The target is a CheR family methyltransferase from Moraxella, possibly a single domain of it: MPKQQVIICQNVLIYFRKFDQRDILAYFVQNLDIGGCVLFAPNEAMFWQHPNMRRVDNGQINAWQKISQ

The starting design is a nanobody, numbered sequentially along its chain: QVQLVESGGGLVQAEGSLRLSCLVSGDIPPFSILGWYRQAPGKQREFVARIIGNDFIKYADSVRGRFTISKDNSKKTLYLQMGSLQPEDTAVYYCRLADRGEYWGQGTQVTVSS

This is the structural model for those sequences.
Amino acid sequence: MPKQQVIICQNVLIYFRKFDQRDILAYFVQNLDIGGCVLFAPNEAMFWQHPNMRRVDNGQINAWQKISQ
Amino acid sequence: QVQLVESGGGLVQAEGSLRLSCLVSGDIPPFSILGWYRQAPGKQREFVARIIGNDFIKYADSVRGRFTISKDNSKKTLYLQMGSLQPEDTAVYYCRLADRGEYWGQGTQVTVSS
């Protein structure tokens, strides 16, 4: 499957168990092109960190951008 | 409202092979985690393998190189190809789907004789 520029995952992640959330987040990182973004609801993925991702938060949008492989 | 039905278990001699199938009824949500777990008598249920999408795969160390997880989206079926089976692989094998909650099949018995 080709890699994505935008993944929208708002109000979905909270319904998964914590260990499943880790797998899903790793899946998103693998499936984004560099420069691609994933969007969450405001209170989702609050403490997530990944070396290939950065938050592109403007105070209103919970979005993360893939910056490297 | 998802149901999972495993099949393909049985008795096999050591070094043999089996293929387990798990038929998923109902709609499979995007980002679903499909996987296999197993439980030997007197032991806790343990992770065997999972797949997200078509190719984001993880295996337990104890089965890496011997087992292959795959799925056929058109048949809504998850597979576990088990090779080089050893007596310690003897267990009930469970299919799992995680999305908004968690679904398990009834299990299928795999018995590996020496």

All structures and binding effects described here come from computation, and none has been measured.

Under the first candidate, P30S with E102Q, interaction with the target is predicted to be favoured. Position 30 in CDR1 makes no steady contact as proline or serine. In CDR3, Glu102 forms a salt bridge with target Arg17, whereas neutral Gln102 rests against target Tyr15. The pose shifts, bringing binder Phe31 onto target Ile7 and Cys9 and moving binder Arg96 away from the like-charged Arg17. That relief may help, though neither replacement can be credited alone. This candidate becomes the template, the design on which further replacements are made.

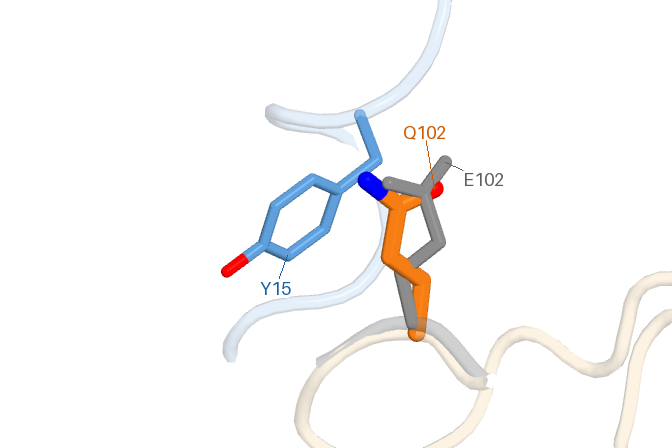
E102Q beside target Tyr15, with the old binder laid onto the new pose, the old side chain gray, the new one orange and target residues blue. Each close-up shows one of several predicted models, with close polar atoms joined by dashes; a bond that most other predictions lack is treated as absent in the text.

With F56Y, the modelled complex seems more tightly bound. Phe56 in CDR2 lies against target Ala26, Tyr27 and Gln30, while Tyr56 keeps Tyr27 and leans onto Asp23 of the same helix. Binder Arg50 trades its salt bridge with Asp23 for packing on target Phe16. A ring with a polar tip plausibly suits a surface that is both aromatic and acidic. Tyr56 joins the template.

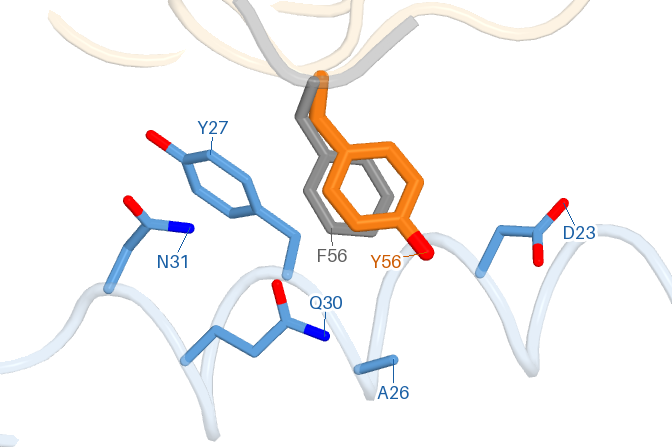
F56Y with target Asp23, Ala26, Tyr27, Gln30 and Asn31.

In the A98Y candidate, the predicted interaction is weakened. Ala98 in CDR3 touches only target Phe16, and tyrosine extends to Val12 and Tyr15 as well. New polar contacts form in CDR2, but binder Phe31 loses target Cys9, and binder Ile52 and Lys58 stop packing on target Asp23. The contacts do not clearly explain why the losses outweigh the gains. The template keeps Ala98.

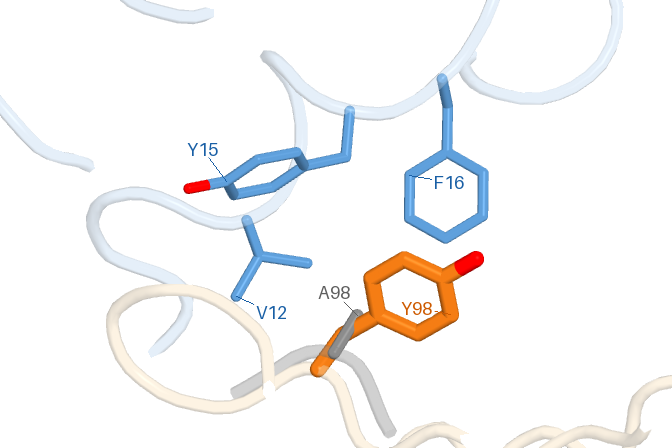
A98Y with target Val12, Tyr15 and Phe16.

Under Y56W, binding is expected to be essentially unaffected. Like tyrosine, tryptophan covers target Tyr27, and it also reaches Ala26 and Gln30 and hydrogen bonds to Asp23. Neighbouring binder residues gain salt bridges but give up packing. Either polar aromatic appears to serve, with no net return on the larger ring, so Tyr56 stays.

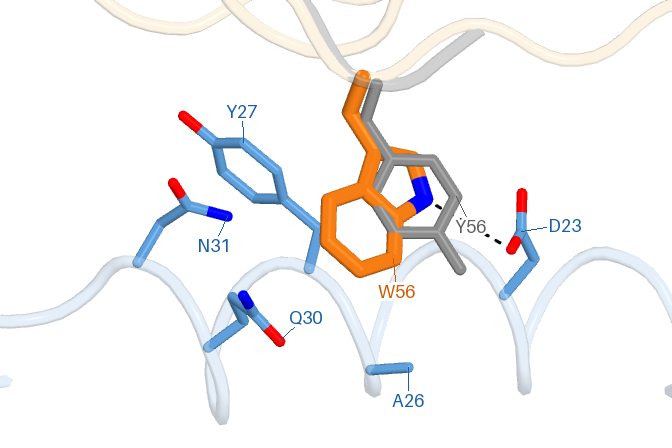
Y56W with target Asp23, Ala26, Tyr27, Gln30 and Asn31.

With N54G and R100I, the computed complex seems far more loosely bound. In the template, Asn54 in CDR2 only grazes target Tyr27, and Arg100 in CDR3 shares a backbone hydrogen bond with target Gln10. The candidate cannot be placed reliably on the target. Flexible glycine or branched isoleucine could each disturb a loop's shape, but the cause is unresolved and both are dropped.

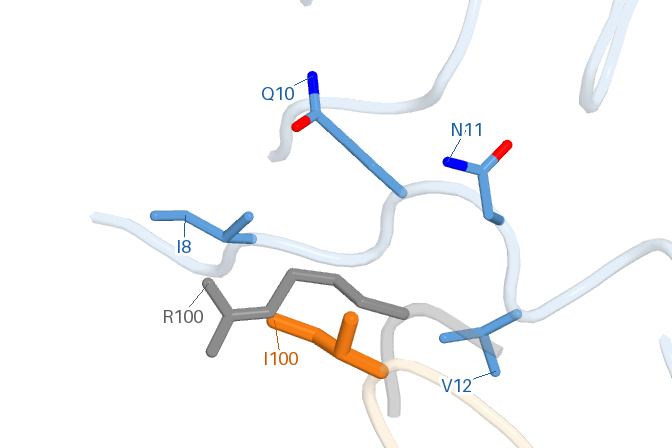
R100I with target Ile8, Gln10, Asn11 and Val12.

The pair F31M and K58R weakens the predicted interaction. Phe31 in CDR1 sits among target Ile7, Cys9, Tyr27 and Phe28; methionine loses Cys9 and adds Met1 and Asn31. In CDR2, Arg58 retains the lysine's salt bridge to target Asp23 but not its packing, and binder Arg100 loses its backbone bond to target Gln10. A rigid ring may fill the hydrophobic patch better than a flexible chain, although either replacement could be responsible. The template is unchanged.

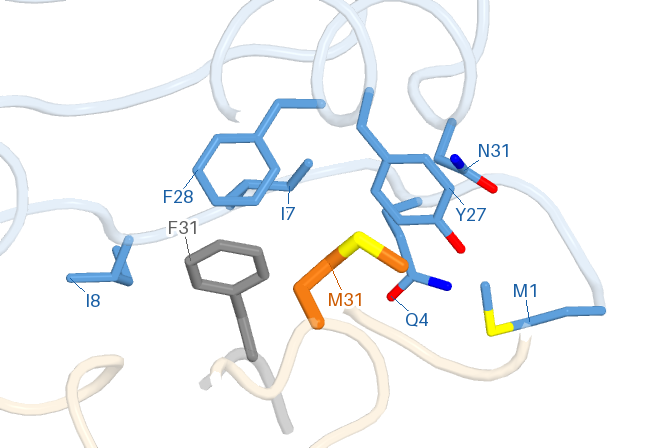
F31M with target Met1, Gln4, Ile7, Ile8, Tyr27, Phe28 and Asn31.

Under P29L with A98Y, interaction with the target is predicted to be strongly favoured. Pro29 in CDR1 has no steady partner, whereas leucine packs against Ile8 on a target strand. Tyr98 again spans target Val12, Tyr15 and Phe16, and binder Phe31 exchanges target Cys9 for Met1, Gln4 and Asn31. Since A98Y alone was unfavourable on this same template, P29L makes the difference, perhaps by adding a hydrophobic anchor and letting CDR1 settle around the larger residue's new fit. Both are carried forward.

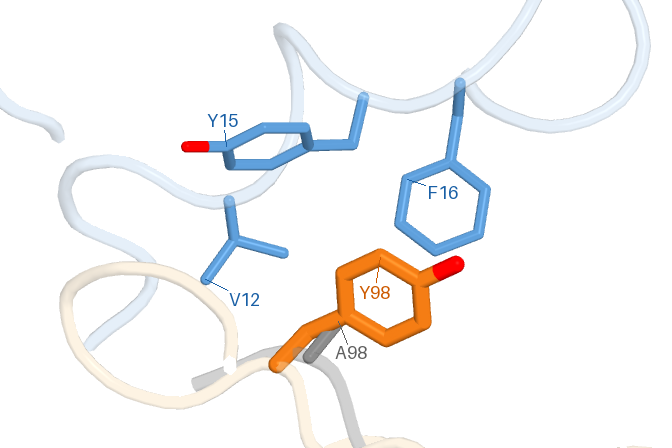
A98Y, made here alongside P29L, with target Val12, Tyr15 and Phe16.

With Y56K, the modelled complex seems much more loosely bound. Lysine still lies along target Asp23 and Tyr27 and adds Ala26, but forms no salt bridge with the aspartate. Binder Phe31 also loses target Met1, Gln4 and Ile7. The position appears to need a broad ring against the helix more than a complementary charge, and Tyr56 remains.

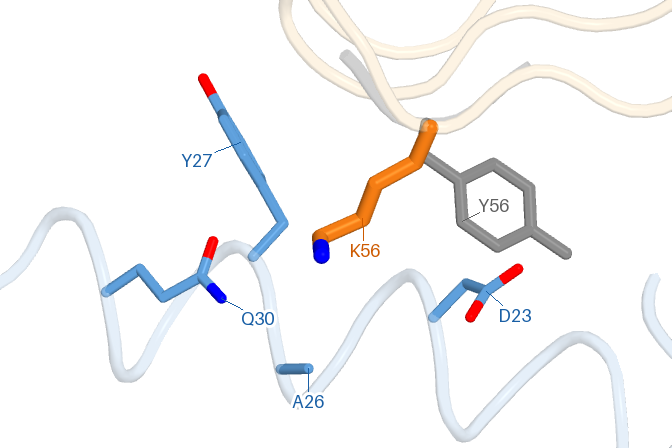
Y56K with target Asp23, Ala26, Tyr27 and Gln30, the old binder laid onto the new pose.

In the candidate combining L29F and D99N, the computed interaction is greatly weakened. Phe29 finds no steady contact where leucine rested on target Ile8. Position 99 in CDR3 just brushes target Val12 as either aspartate or asparagine. Losing the leucine's fit is the more visible explanation, though removing the charge at 99 may also matter. Neither is kept.

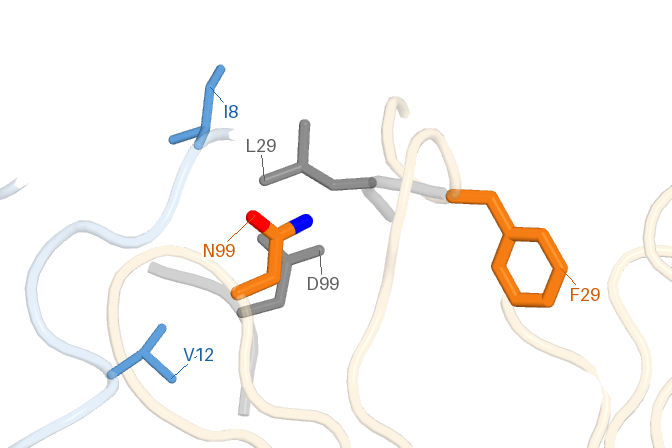
L29F and D99N with target Ile8 and Val12.

Under Y56F with Y98A, binding is expected to be strongly disfavoured. Phe56 keeps the contacts with target Asp23 and Tyr27 but lacks the hydroxyl. Ala98 holds only target Phe16, uncovering Val12 and Tyr15, and new contacts from binder Arg96 do not compensate. Both reversions probably contribute, which hints that Leu29 does not carry the earlier gain by itself. The template stands.

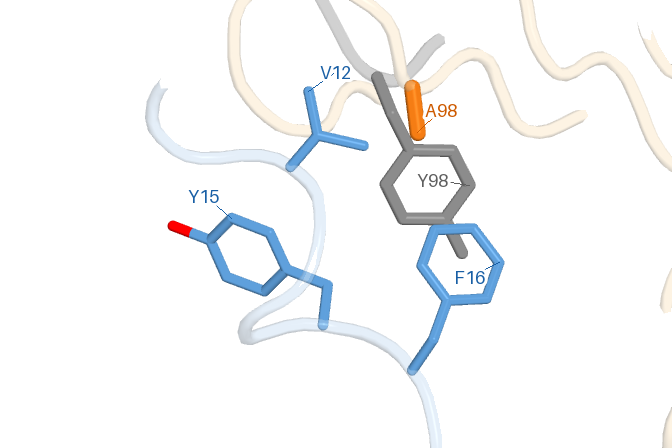
Y98A, made here alongside Y56F, with target Val12, Tyr15 and Phe16.

With D55T and Y98A, the predicted complex seems far more loosely bound. Asp55 in CDR2 hydrogen bonds to target Tyr27, while threonine only skims Tyr27 and Asn31. Ala98 again gives up target Val12 and Tyr15, and binder Leu29 comes away from target Ile8. The shared Y98A suggests that a large residue at 98 matters once Leu29 is present, but the lost hydrogen bond may count too. Both are set aside.

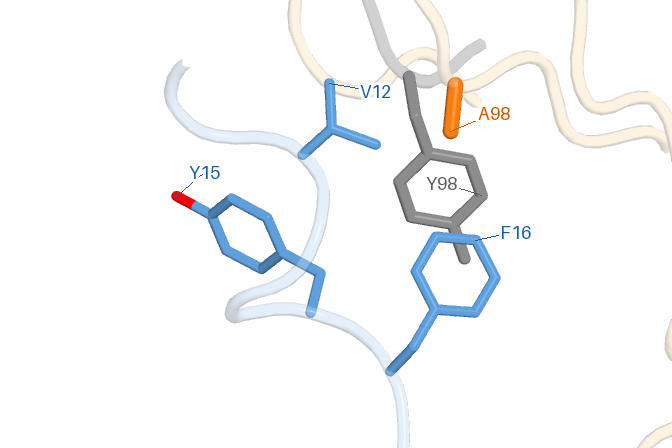
Y98A, made here alongside D55T, with target Val12, Tyr15 and Phe16.

In the Y98F candidate, the modelled interaction is strengthened. Phenylalanine touches the same target residues as tyrosine, Val12, Tyr15 and Phe16, so the contacts alone do not explain the gain. A likely reason is that this largely nonpolar patch takes the ring without the cost of burying a hydroxyl. Phe98 enters the template.

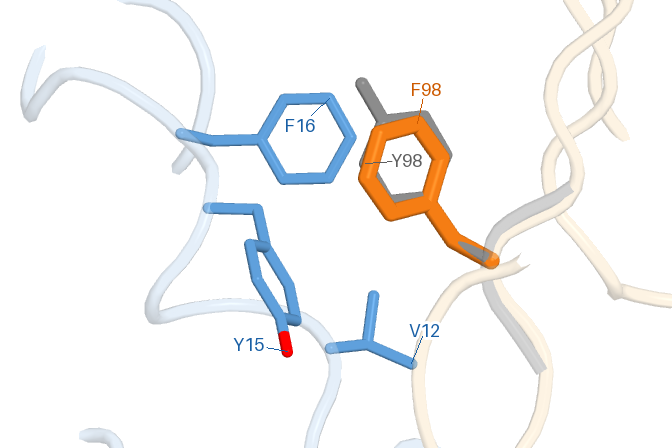
Y98F with target Val12, Tyr15 and Phe16.

Under I52Y, interaction with the target is predicted to be heavily disfavoured. Ile52 in CDR2 fits against target Ile24 and Tyr27, and its backbone hydrogen bonds to Tyr27. Tyrosine adds Asp23 but loses that bond, while binder Phe31 lets go of target Met1, Gln4 and Asn31. The ring is probably too bulky for this spot on the helix. Ile52 is retained.

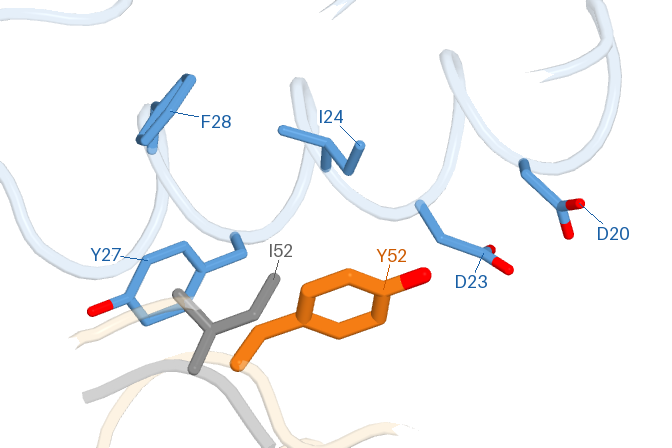
I52Y with target Asp20, Asp23, Ile24, Tyr27 and Phe28.

With Y56F and Q102E, the computed complex seems much more loosely bound. Phe56 still meets target Asp23 and Tyr27, and Glu102 rests on target Tyr15 as glutamine does, without recovering its original salt bridge to Arg17. Binder Ile52 loses its backbone bond to Tyr27. A missing hydroxyl and an unpaired charge could both be costly, in keeping with the earlier gains in the opposite direction. The template keeps Tyr56 and Gln102.

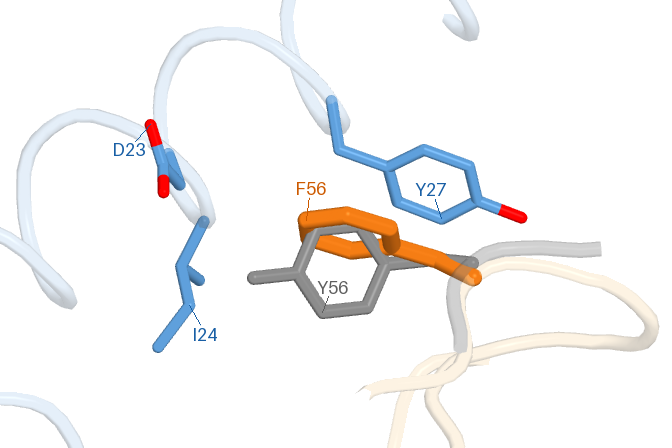
Y56F with target Asp23, Ile24 and Tyr27.

The pair R100L and G101D sharply weakens the predicted interaction. In the template's CDR3, Arg100 lightly touches target Ile8, Gln10, Asn11 and Val12, and Gly101 pairs backbone to backbone with Asn11. The candidate has no dependable pose. A side chain at 101 may obstruct that close approach, but this is also the second poor result involving a hydrophobic residue at 100, so the cause stays open. Neither is adopted.

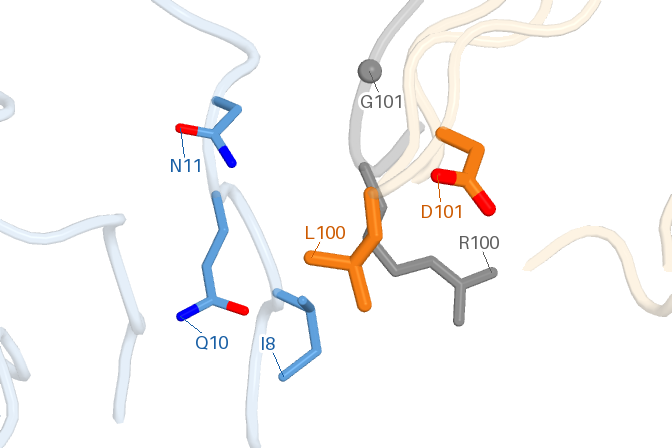
R100L and G101D with target Ile8, Gln10 and Asn11.

Under I33T with F98M, binding is expected to be strongly disfavoured. Ile33 in CDR1 packs on target Phe16 and Ile24, and Phe98 covers Val12, Tyr15 and Phe16. With both replaced, no trustworthy pose emerges. A smaller, polar threonine and a flexible methionine may together undo the hydrophobic cluster around Phe16. The template is left as it is.

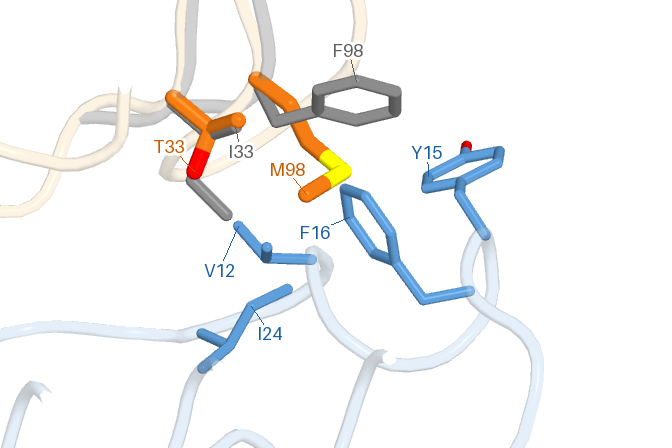
F98M and I33T with target Val12, Tyr15, Phe16 and Ile24, the variant laid onto the earlier design's pose.

With N54V, the modelled complex seems about as tightly bound. Asparagine and valine both lie against Met1 at the start of the target chain, and no other contact changes. This CDR2 position appears peripheral enough to accept either a polar or a nonpolar side chain of this size. Asn54 stays.

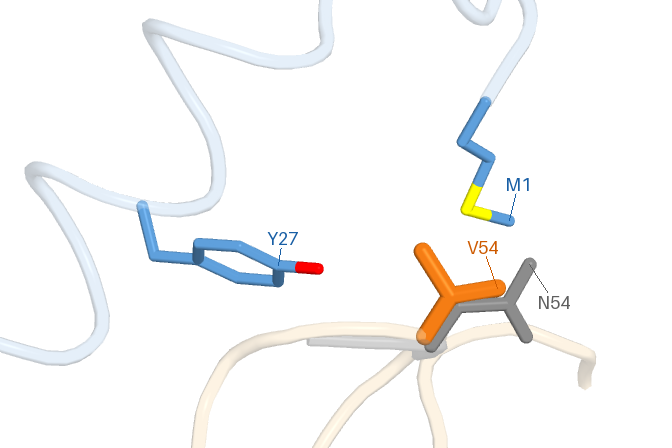
N54V with target Met1 and Tyr27.

In the R50K candidate, the predicted interaction is greatly weakened. Arg50 in CDR2 packs on target Phe16 while forming a salt bridge with Asp20; lysine does neither and pairs with Asp23. The pose shifts, separating binder Leu29 from target Ile8 and moving binder Phe31 toward target Cys9, Val12 and Phe16. Positive charge alone seems insufficient, probably because arginine's long, flat-ended side chain can serve the ring and the acid at once. Arg50 is kept.

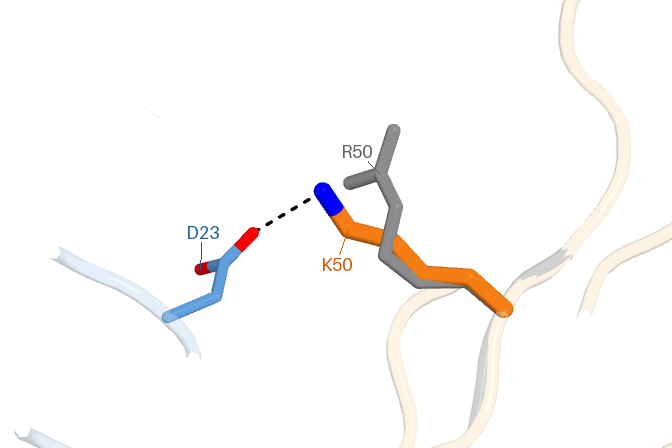
R50K with target Asp23, the old binder laid onto the new pose.

The best design overall is the template reached with Y98F, which differs from the start by P29L, P30S, F56Y, A98F and E102Q. It is predicted to bind far better than the starting nanobody, and its modelled interface is confident.

Its sequence is: QVQLVESGGGLVQAEGSLRLSCLVSGDILSFSILGWYRQAPGKQREFVARIIGNDYIKYADSVRGRFTISKDNSKKTLYLQMGSLQPEDTAVYYCRLFDRGQYWGQGTQVTVSS

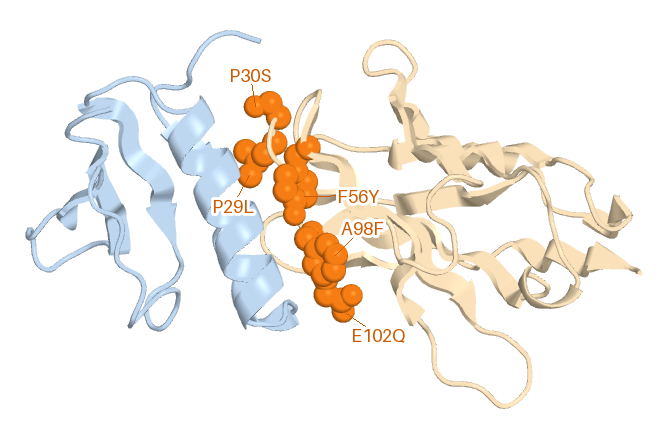
The whole final complex, with the target pale blue, the binder pale orange and the side chains that differ from the start as orange spheres.

For this target, the predictions favour hydrophobic packing across neighbouring patches. Binder Leu29 rests on target Ile8, and binder Phe31 sits among target Ile7, Tyr27 and Phe28. Around target Phe16, they favour binder Ile33 and an aromatic at 98, preferably phenylalanine, that also covers target Val12 and Tyr15. Leu29 and the ring at 98 are best kept together, since tyrosine there was unfavourable without the leucine.

Along the target helix, the predictions favour a compact isoleucine at binder position 52, a polar aromatic such as tyrosine or tryptophan at 56, and arginine at 50 to reach target Phe16 and Asp20. Binder Asp55 bonds to target Tyr27, Lys58 pairs with target Asp20, Gly101 meets the target backbone at Asn11 and neutral Gln102 rests on target Tyr15, though these four were only changed in pairs. Position 54 tolerates valine.

The clearest things to avoid are lysine at binder positions 50 or 56 and a bulky ring at 52. Paired replacements also caution against phenylalanine at 29, methionine at 31, threonine at 33, a hydrophobic residue at 100, an acid at 101 or 102, and shrinking 98 once Leu29 is in place.